Researcher: How does a binder grip a site where exposed aromatic and aliphatic side chains lie among charged residues and backbone groups that need polar partners? That is the problem on toluene-4-monooxygenase system protein D.

The target sequence is: MKAEDANANDFVGPIISRGEMSDAVKEAVEIDNPDREKRTEETAAYVRIEARGECIITFKTMSEILGRKFSIGELERNMPGFAGFIRTDSDQVRFVSNKRH

The starting design, an 89-residue minibinder, is: GRLTINYDPDEGTHELEFEGELLVPGIVRIGNYLIRFMVLLDEEENEFAVFVNILEEDENGKYYYVSSTQYTVPITGPELTVDVDIELQ

Modeller: The structures and binding outcomes are all predictions, with no measured affinities behind them. The binder presents three strands to a target surface that includes Ile15, Tyr46, Pro80 and Phe82. Changes are always in the binder, and each variant is compared with the current lead, initially the starting design.

Researcher: Take Arg36→Leu and Ala49→His. Arg36 has no steady target contact, while Ala49 rests against target Tyr46. Is this variant predicted to bind worse?

Modeller: No, better, and it becomes the current lead. Leu36 makes no steady contact, His49 packs against Tyr46, and binder Phe51 now also reaches target Gly81. A histidine ring may cover the tyrosine better than a methyl does, though the two changes share the credit.

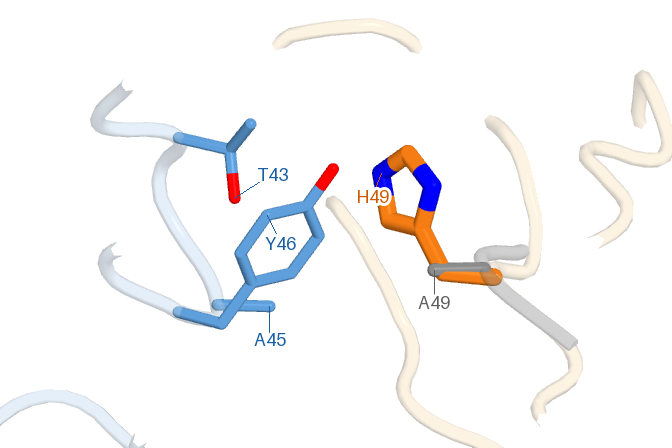
Ala49→His near target Thr43, Ala45 and Tyr46, with the old side chain gray, the new one orange and target residues blue. The close-ups each come from a single predicted structure, whose polar contacts are dashed; a bond that most other predictions lack is treated as absent in the text.

Researcher: Do Pro25→Arg, Glu45→Arg, His49→Ala and Pro74→Arg compromise predicted recognition? Only His49 has a steady contact, with target Tyr46.

Modeller: Yes, severely. Arg45 forms a salt bridge with target Glu41, Arg25 grazes target Arg77, and Arg74 finds no partner. Ala49 still meets Tyr46, but binder Phe51 loses target Gly81. Removing the ring or adding so much positive charge could be responsible.

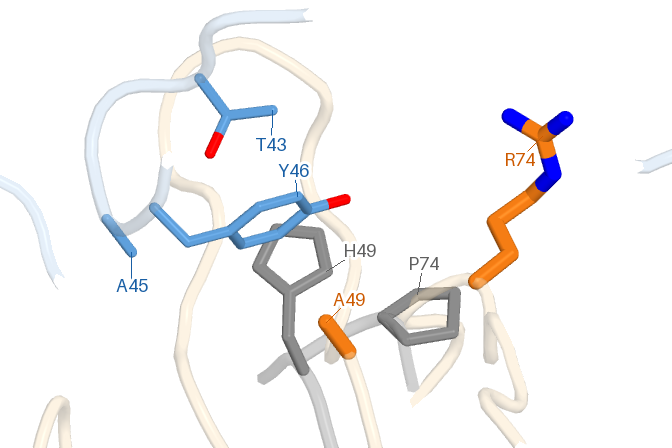
His49→Ala and Pro74→Arg, with target Thr43, Ala45 and Tyr46.

Researcher: What would you expect from Tyr65→Leu and Ser67→Glu? Tyr65 lies against target Glu76, Phe82 and Ile86, and Ser67 just brushes Phe82.

Modeller: Probably much weaker binding, with no reliable pose for the complex. Leucine may not replace the broad aromatic face, and glutamate may sit badly beside a nonpolar ring.

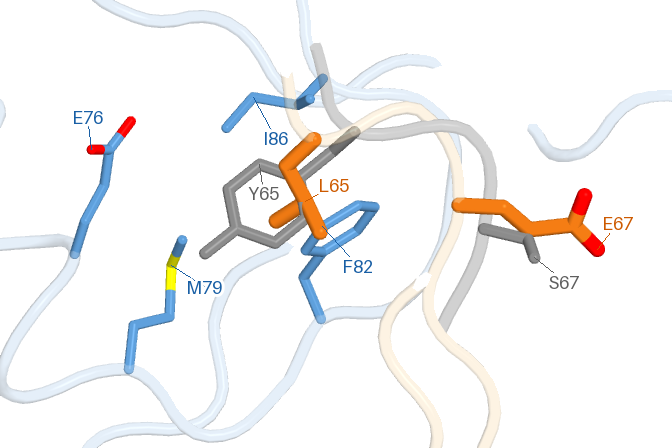
Tyr65→Leu and Ser67→Glu, with target Glu76, Met79, Phe82 and Ile86.

Researcher: Consider just Glu45→Arg, at a loop position with no steady contact, and His49→Ala, against target Tyr46. Is the predicted effect on affinity positive, negative or null?

Modeller: Negative, though less so than with the two proline changes included. Arg45 again pairs with target Glu41, and Ala49 keeps touching Tyr46. A new salt bridge is evidently no guarantee of improvement, and the result fits a preference for histidine at 49.

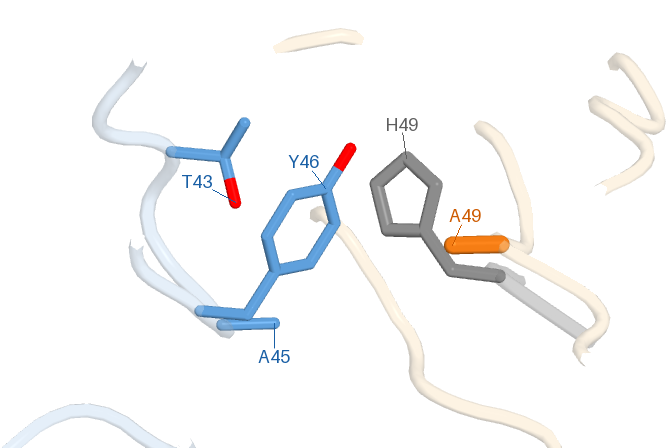
His49→Ala beside target Thr43, Ala45 and Tyr46.

Researcher: Now Met38→Tyr, Phe51→Tyr, Asn53→Ser and Ser68→Leu. Met38 touches target Pro80, and Phe51 touches Ile15, Tyr46, Pro80 and Gly81. Asn53 hydrogen-bonds to the Pro80 backbone, while Ser68 bonds to the Phe82 backbone and nestles against Gly81 and Phe82. Tighter, looser or the same?

Modeller: Far looser in the prediction, which settles on no convincing arrangement. Added bulk could crowd this closely fitted patch, and both backbone hydrogen bonds are put at risk.

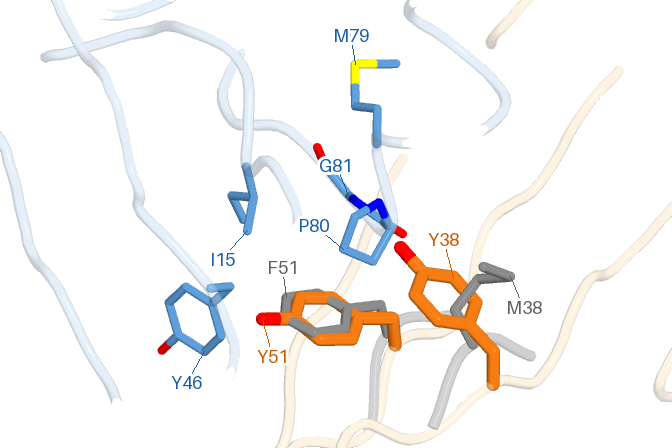
Met38→Tyr and Phe51→Tyr laid onto the earlier design's pose, with target Ile15, Tyr46, Met79, Pro80 and Gly81.

Researcher: Is a variant with Leu41→Tyr, Glu44→Ser, Tyr65→Leu and Ser67→Gly expected to bind worse? Leu41 skims target Ala45, Glu44 meets target Ala44, Tyr65 covers Glu76, Phe82 and Ile86, and Ser67 skims Phe82.

Modeller: Yes, much worse, and its placement is uncertain. Leucine at 65 recurs from an earlier setback, making it a suspect, although glycine could also destabilize the strand.

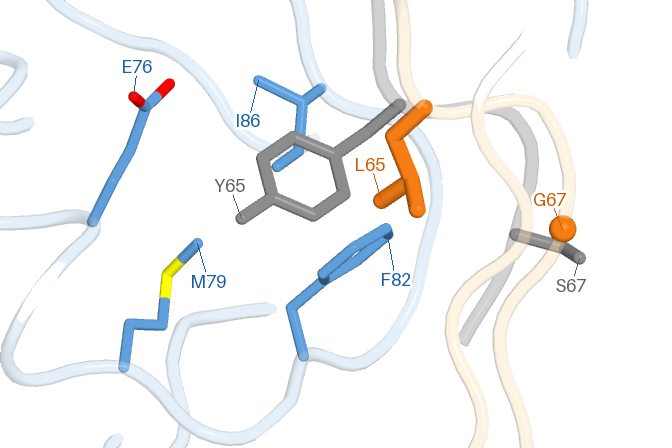
Tyr65→Leu and Ser67→Gly laid onto the earlier design's pose, with target Glu76, Met79, Phe82 and Ile86.

Researcher: Do Gly12→Asn, Leu22→Lys, Val28→Lys and Glu44→Val compromise recognition? Of these, only Glu44 has a steady partner, target Ala44.

Modeller: No, predicted recognition improves, and all four carry forward in the current lead. Val44 packs against Ala44, while the others stay off the target. Valine plausibly suits a methyl group better than a charged side chain does, but the distant changes may contribute.

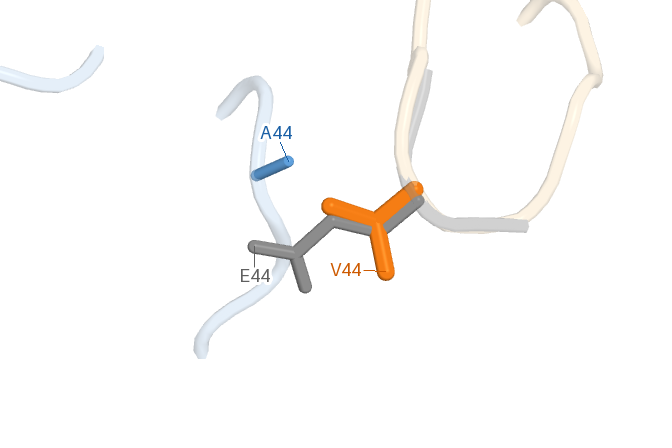
Glu44→Val beside target Ala44.

Researcher: What should Leu36→Arg, Tyr65→Phe and Val66→Ile do to binding? Leu36 has no steady contact, Tyr65 now lies against target Glu76, Met79, Phe82 and Ile86, and Val66 grazes target Phe85.

Modeller: Probably strengthen it, so this becomes the current lead. The restored Arg36 hydrogen-bonds to the backbone of target Glu76 and Met79. Phe65 keeps all of tyrosine's partners, and Ile66 brushes Phe82, though binder Phe51 loses target Gly81. The new bonds may explain the gain, and the hydroxyl at 65 appears dispensable.

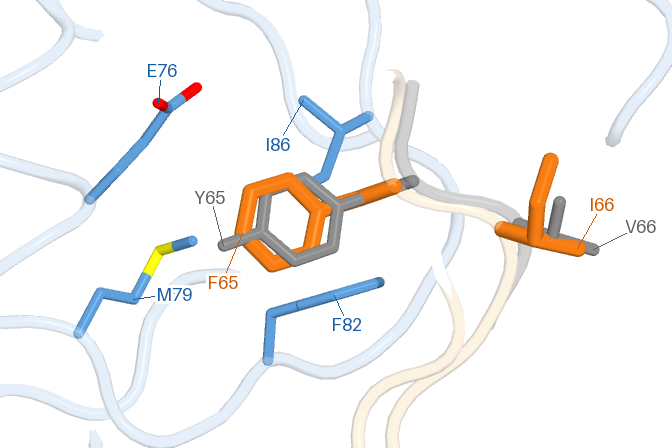
Tyr65→Phe and Val66→Ile, with target Glu76, Met79, Phe82 and Ile86.

Researcher: Is the effect of Leu41→Asp and Phe65→Met positive, negative or null? Leu41 lightly touches target Ala45, and Phe65 spans Glu76, Met79, Phe82 and Ile86.

Modeller: Strongly negative for predicted affinity. Asp41 still skims Ala45, but Met65 retains only Phe82, and binder Arg36 loses its backbone bonds. The ring at 65 may brace that whole edge of the interface in a way a flexible chain cannot.

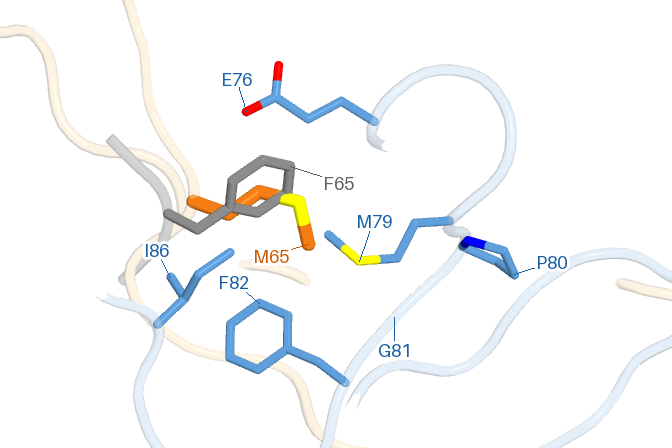
Phe65→Met, with target Glu76, Met79, Pro80, Gly81, Phe82 and Ile86.

Researcher: Give a verdict on Met38→Phe, Phe51→Tyr, Ile66→Leu and Ser67→Pro. Met38 sits on target Pro80, Phe51 on Ile15, Tyr46 and Pro80, and the other two graze Phe82.

Modeller: Much looser binding is predicted, without a dependable pose. Proline can disrupt a strand. This variant also repeats the pairing of a ring at 38 with tyrosine at 51, which may overfill the space around Pro80.

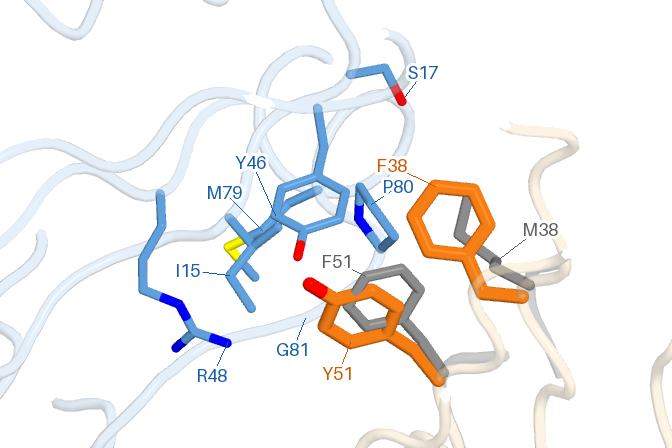
Met38→Phe and Phe51→Tyr laid onto the earlier design's pose, with target Ile15, Ser17, Tyr46, Arg48, Met79, Pro80 and Gly81.

Researcher: Neither Ile27 nor Pro78 steadily touches the target. Is the variant with Ile27→Leu and Pro78→Leu worse at binding?

Modeller: No, the predictions are comparable, and the current lead stays. Neither leucine engages the target, which probably explains the tolerance.

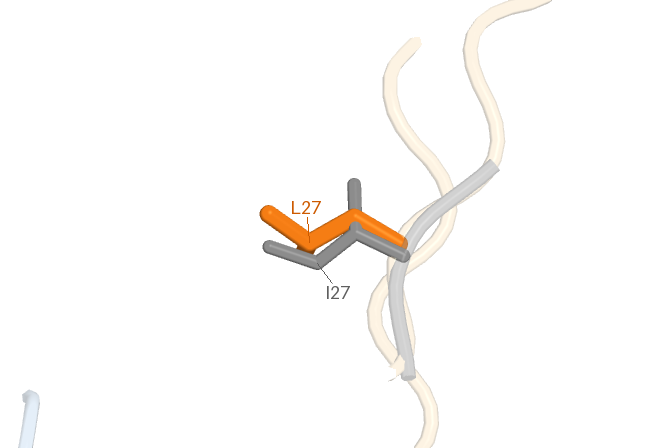
Ile27→Leu, with no target residue close enough to draw.

Researcher: Do Lys28→Ala, His49→Asp and Lys62→Arg compromise recognition? His49 packs against target Tyr46, and the lysines have no steady contacts.

Modeller: Yes, predicted recognition suffers badly. Ala28 stays clear, Arg62 gains a salt bridge with target Glu76, and Asp49 still touches Tyr46. A carboxylate is probably a poor substitute for a ring against that aromatic surface, though the change isn't isolated.

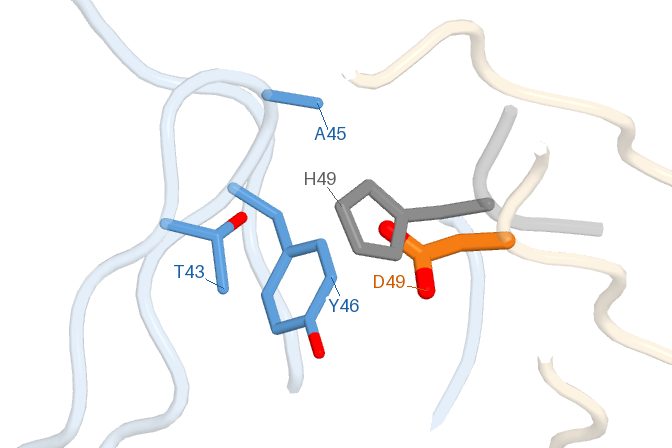
His49→Asp beside target Thr43, Ala45 and Tyr46.

Researcher: What do you expect of Phe51→Ile, Ser68→Met and Gln70→Trp? Phe51 contacts target Ile15, Tyr46 and Pro80. Ser68 fits against Gly81 and Phe82, bonding to the latter's backbone, and Gln70 hydrogen-bonds to Tyr46 and Arg48.

Modeller: Probably a large loss of binding, and the model cannot place the binder with confidence. Losing a central ring while swapping two polar residues for larger, greasier ones likely spoils both shape and hydrogen bonding.

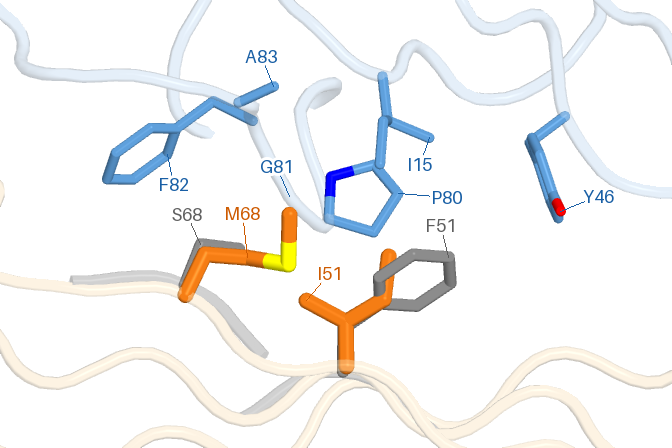
Ser68→Met and Phe51→Ile laid onto the earlier design's pose, with target Ile15, Tyr46, Pro80, Gly81, Phe82 and Ala83.

Researcher: Asn60→Asp and Pro74→Lys both replace residues without steady target contacts. Is the predicted effect positive, negative or null?

Modeller: Essentially null, so the current lead is kept. Neither new charge finds a target partner, and position 74 seems not to require proline.

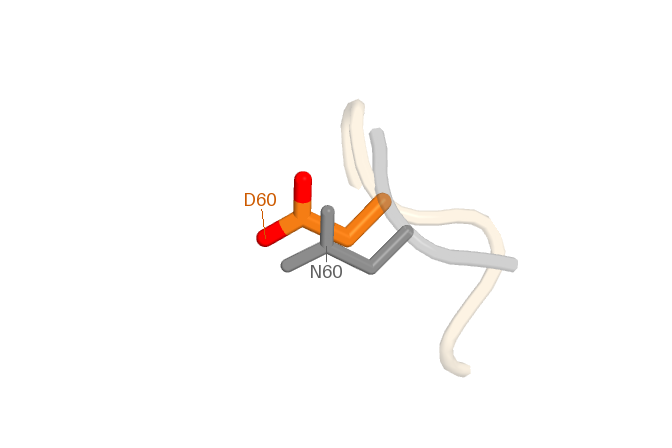
Asn60→Asp, with no target residue near enough to show.

Researcher: Tighter, looser or the same with Leu41→Phe, Phe51→Leu and Phe65→Val? Leu41 brushes target Ala45, Phe51 meets Ile15, Tyr46 and Pro80, and Phe65 meets Glu76, Met79, Phe82 and Ile86.

Modeller: Predicted to be far looser, with no clear docking arrangement. Both rings give way to smaller aliphatic groups, suggesting that hydrophobicity without the right size and shape is insufficient.

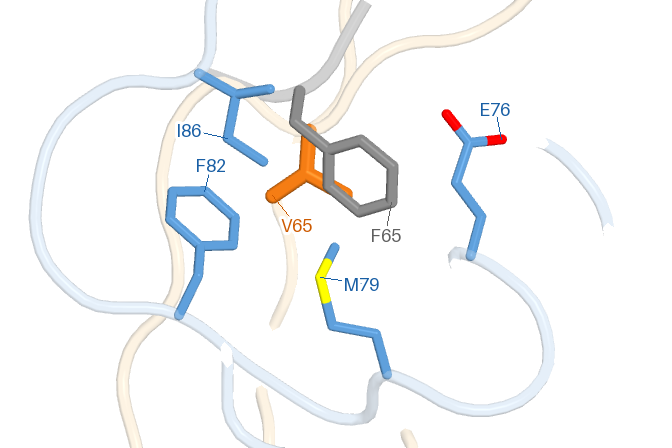
Phe65→Val laid onto the earlier design's pose, with target Glu76, Met79, Phe82 and Ile86.

Researcher: Take Leu40→Asp, His49→Ile, Asn53→Ser and Ile66→Met. Leu40 packs against target Ala45, Tyr46 and Pro80, and His49 against Tyr46. Asn53 bonds to the Pro80 backbone, and Ile66 skims Phe82. Is predicted binding worse?

Modeller: Yes, by a wide margin, and no trustworthy pose emerges. Burying aspartate among Leu40's largely nonpolar partners is likely costly, and serine may be too short to replace Asn53.

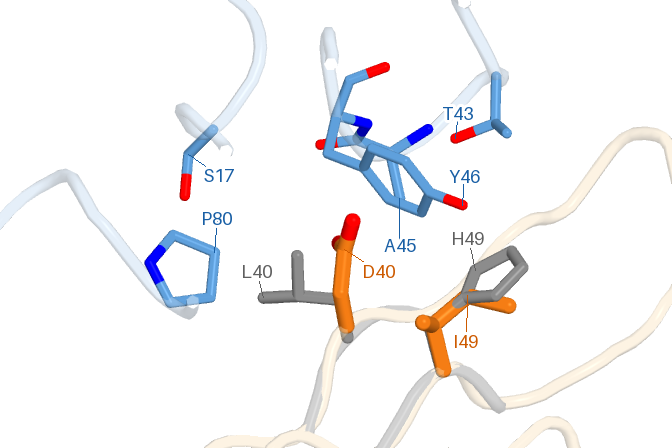
Leu40→Asp and His49→Ile laid onto the earlier design's pose, with target Ser17, Thr43, Ala45, Tyr46 and Pro80.

Researcher: Do Arg36→Gln, Phe65→Ile and Ser68→Asn compromise recognition? Arg36 bonds to the target backbone at Glu76 and Met79, and Ser68 at Phe82, while also touching Gly81. Phe65 covers Glu76, Met79, Phe82 and Ile86.

Modeller: Yes, heavily in the prediction, which leaves the pose unresolved. The replacements at 36 and 68 remain polar but may have the wrong reach, and the ring at 65 is again missing.

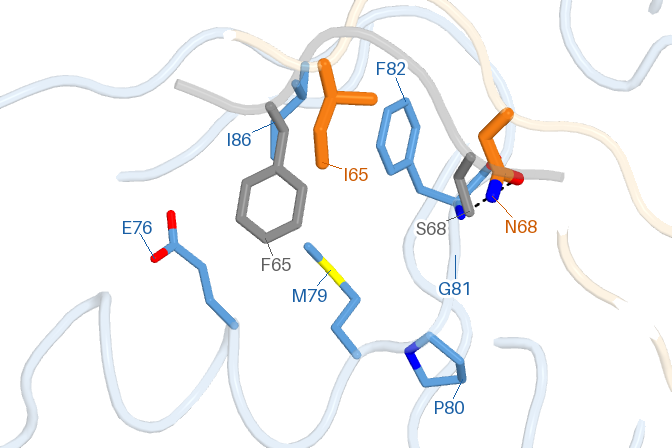
Phe65→Ile and Ser68→Asn, with target Glu76, Met79, Pro80, Gly81, Phe82 and Ile86.

Researcher: What would you expect of Glu45→Lys and Lys62→Asp? Neither original residue has a steady target contact.

Modeller: Probably much weaker binding. Neither replacement makes a steady contact, and binder Arg36 even gains a bond to the target's Pro80 backbone, so the contacts don't explain the loss.

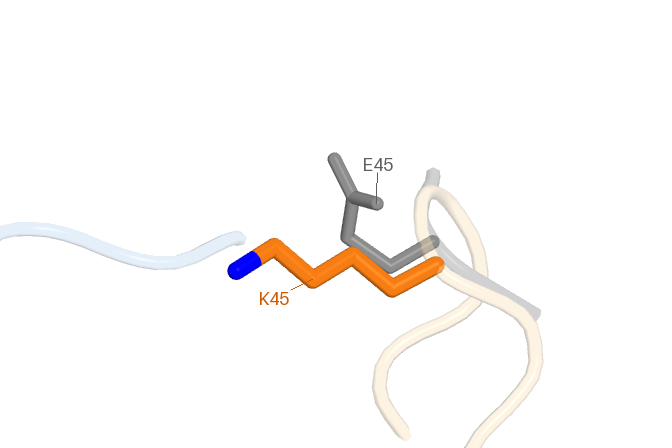
Glu45→Lys, with no target residue within drawing range.

Researcher: Which design comes out best, and what does this target want?

Modeller: The current lead, which has a confidently modelled interface and is predicted to bind far better than the start. It carries Gly12→Asn, Leu22→Lys, Val28→Lys, Glu44→Val, Ala49→His, Tyr65→Phe and Val66→Ile.

Its sequence is: GRLTINYDPDENTHELEFEGEKLVPGIKRIGNYLIRFMVLLDEVENEFHVFVNILEEDENGKYYFISSTQYTVPITGPELTVDVDIELQ

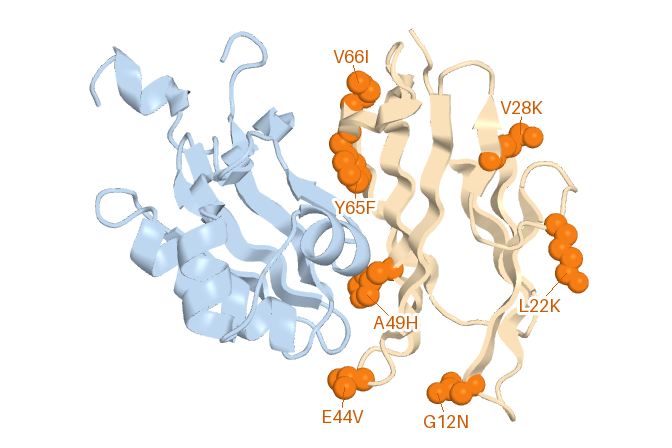
The final complex, with the target pale blue, the binder pale orange and side chains that differ from the start as orange spheres.

Modeller: The predictions favor a nonpolar center, with binder Met38, Leu40 and Phe51 around target Pro80, and Phe51 also reaching Ile15 and Tyr46. They favor histidine at 49 against Tyr46, valine at 44 against target Ala44, and an aromatic ring at 65 over Met79, Phe82 and Ile86. Polar groups of suitable reach complete the fit: Arg36, Asn53 and the small Ser68 bond to the target backbone, and Gln70 to Tyr46 and Arg48.

Because the changes come in groups, individual preferences remain inferences. Still, the predictions argue against aliphatic replacements at 51 or 65, extra bulk at 38 or 68, acids at 40 or 49, and positive charge at 45. They also give no reason to trade packing for a peripheral salt bridge.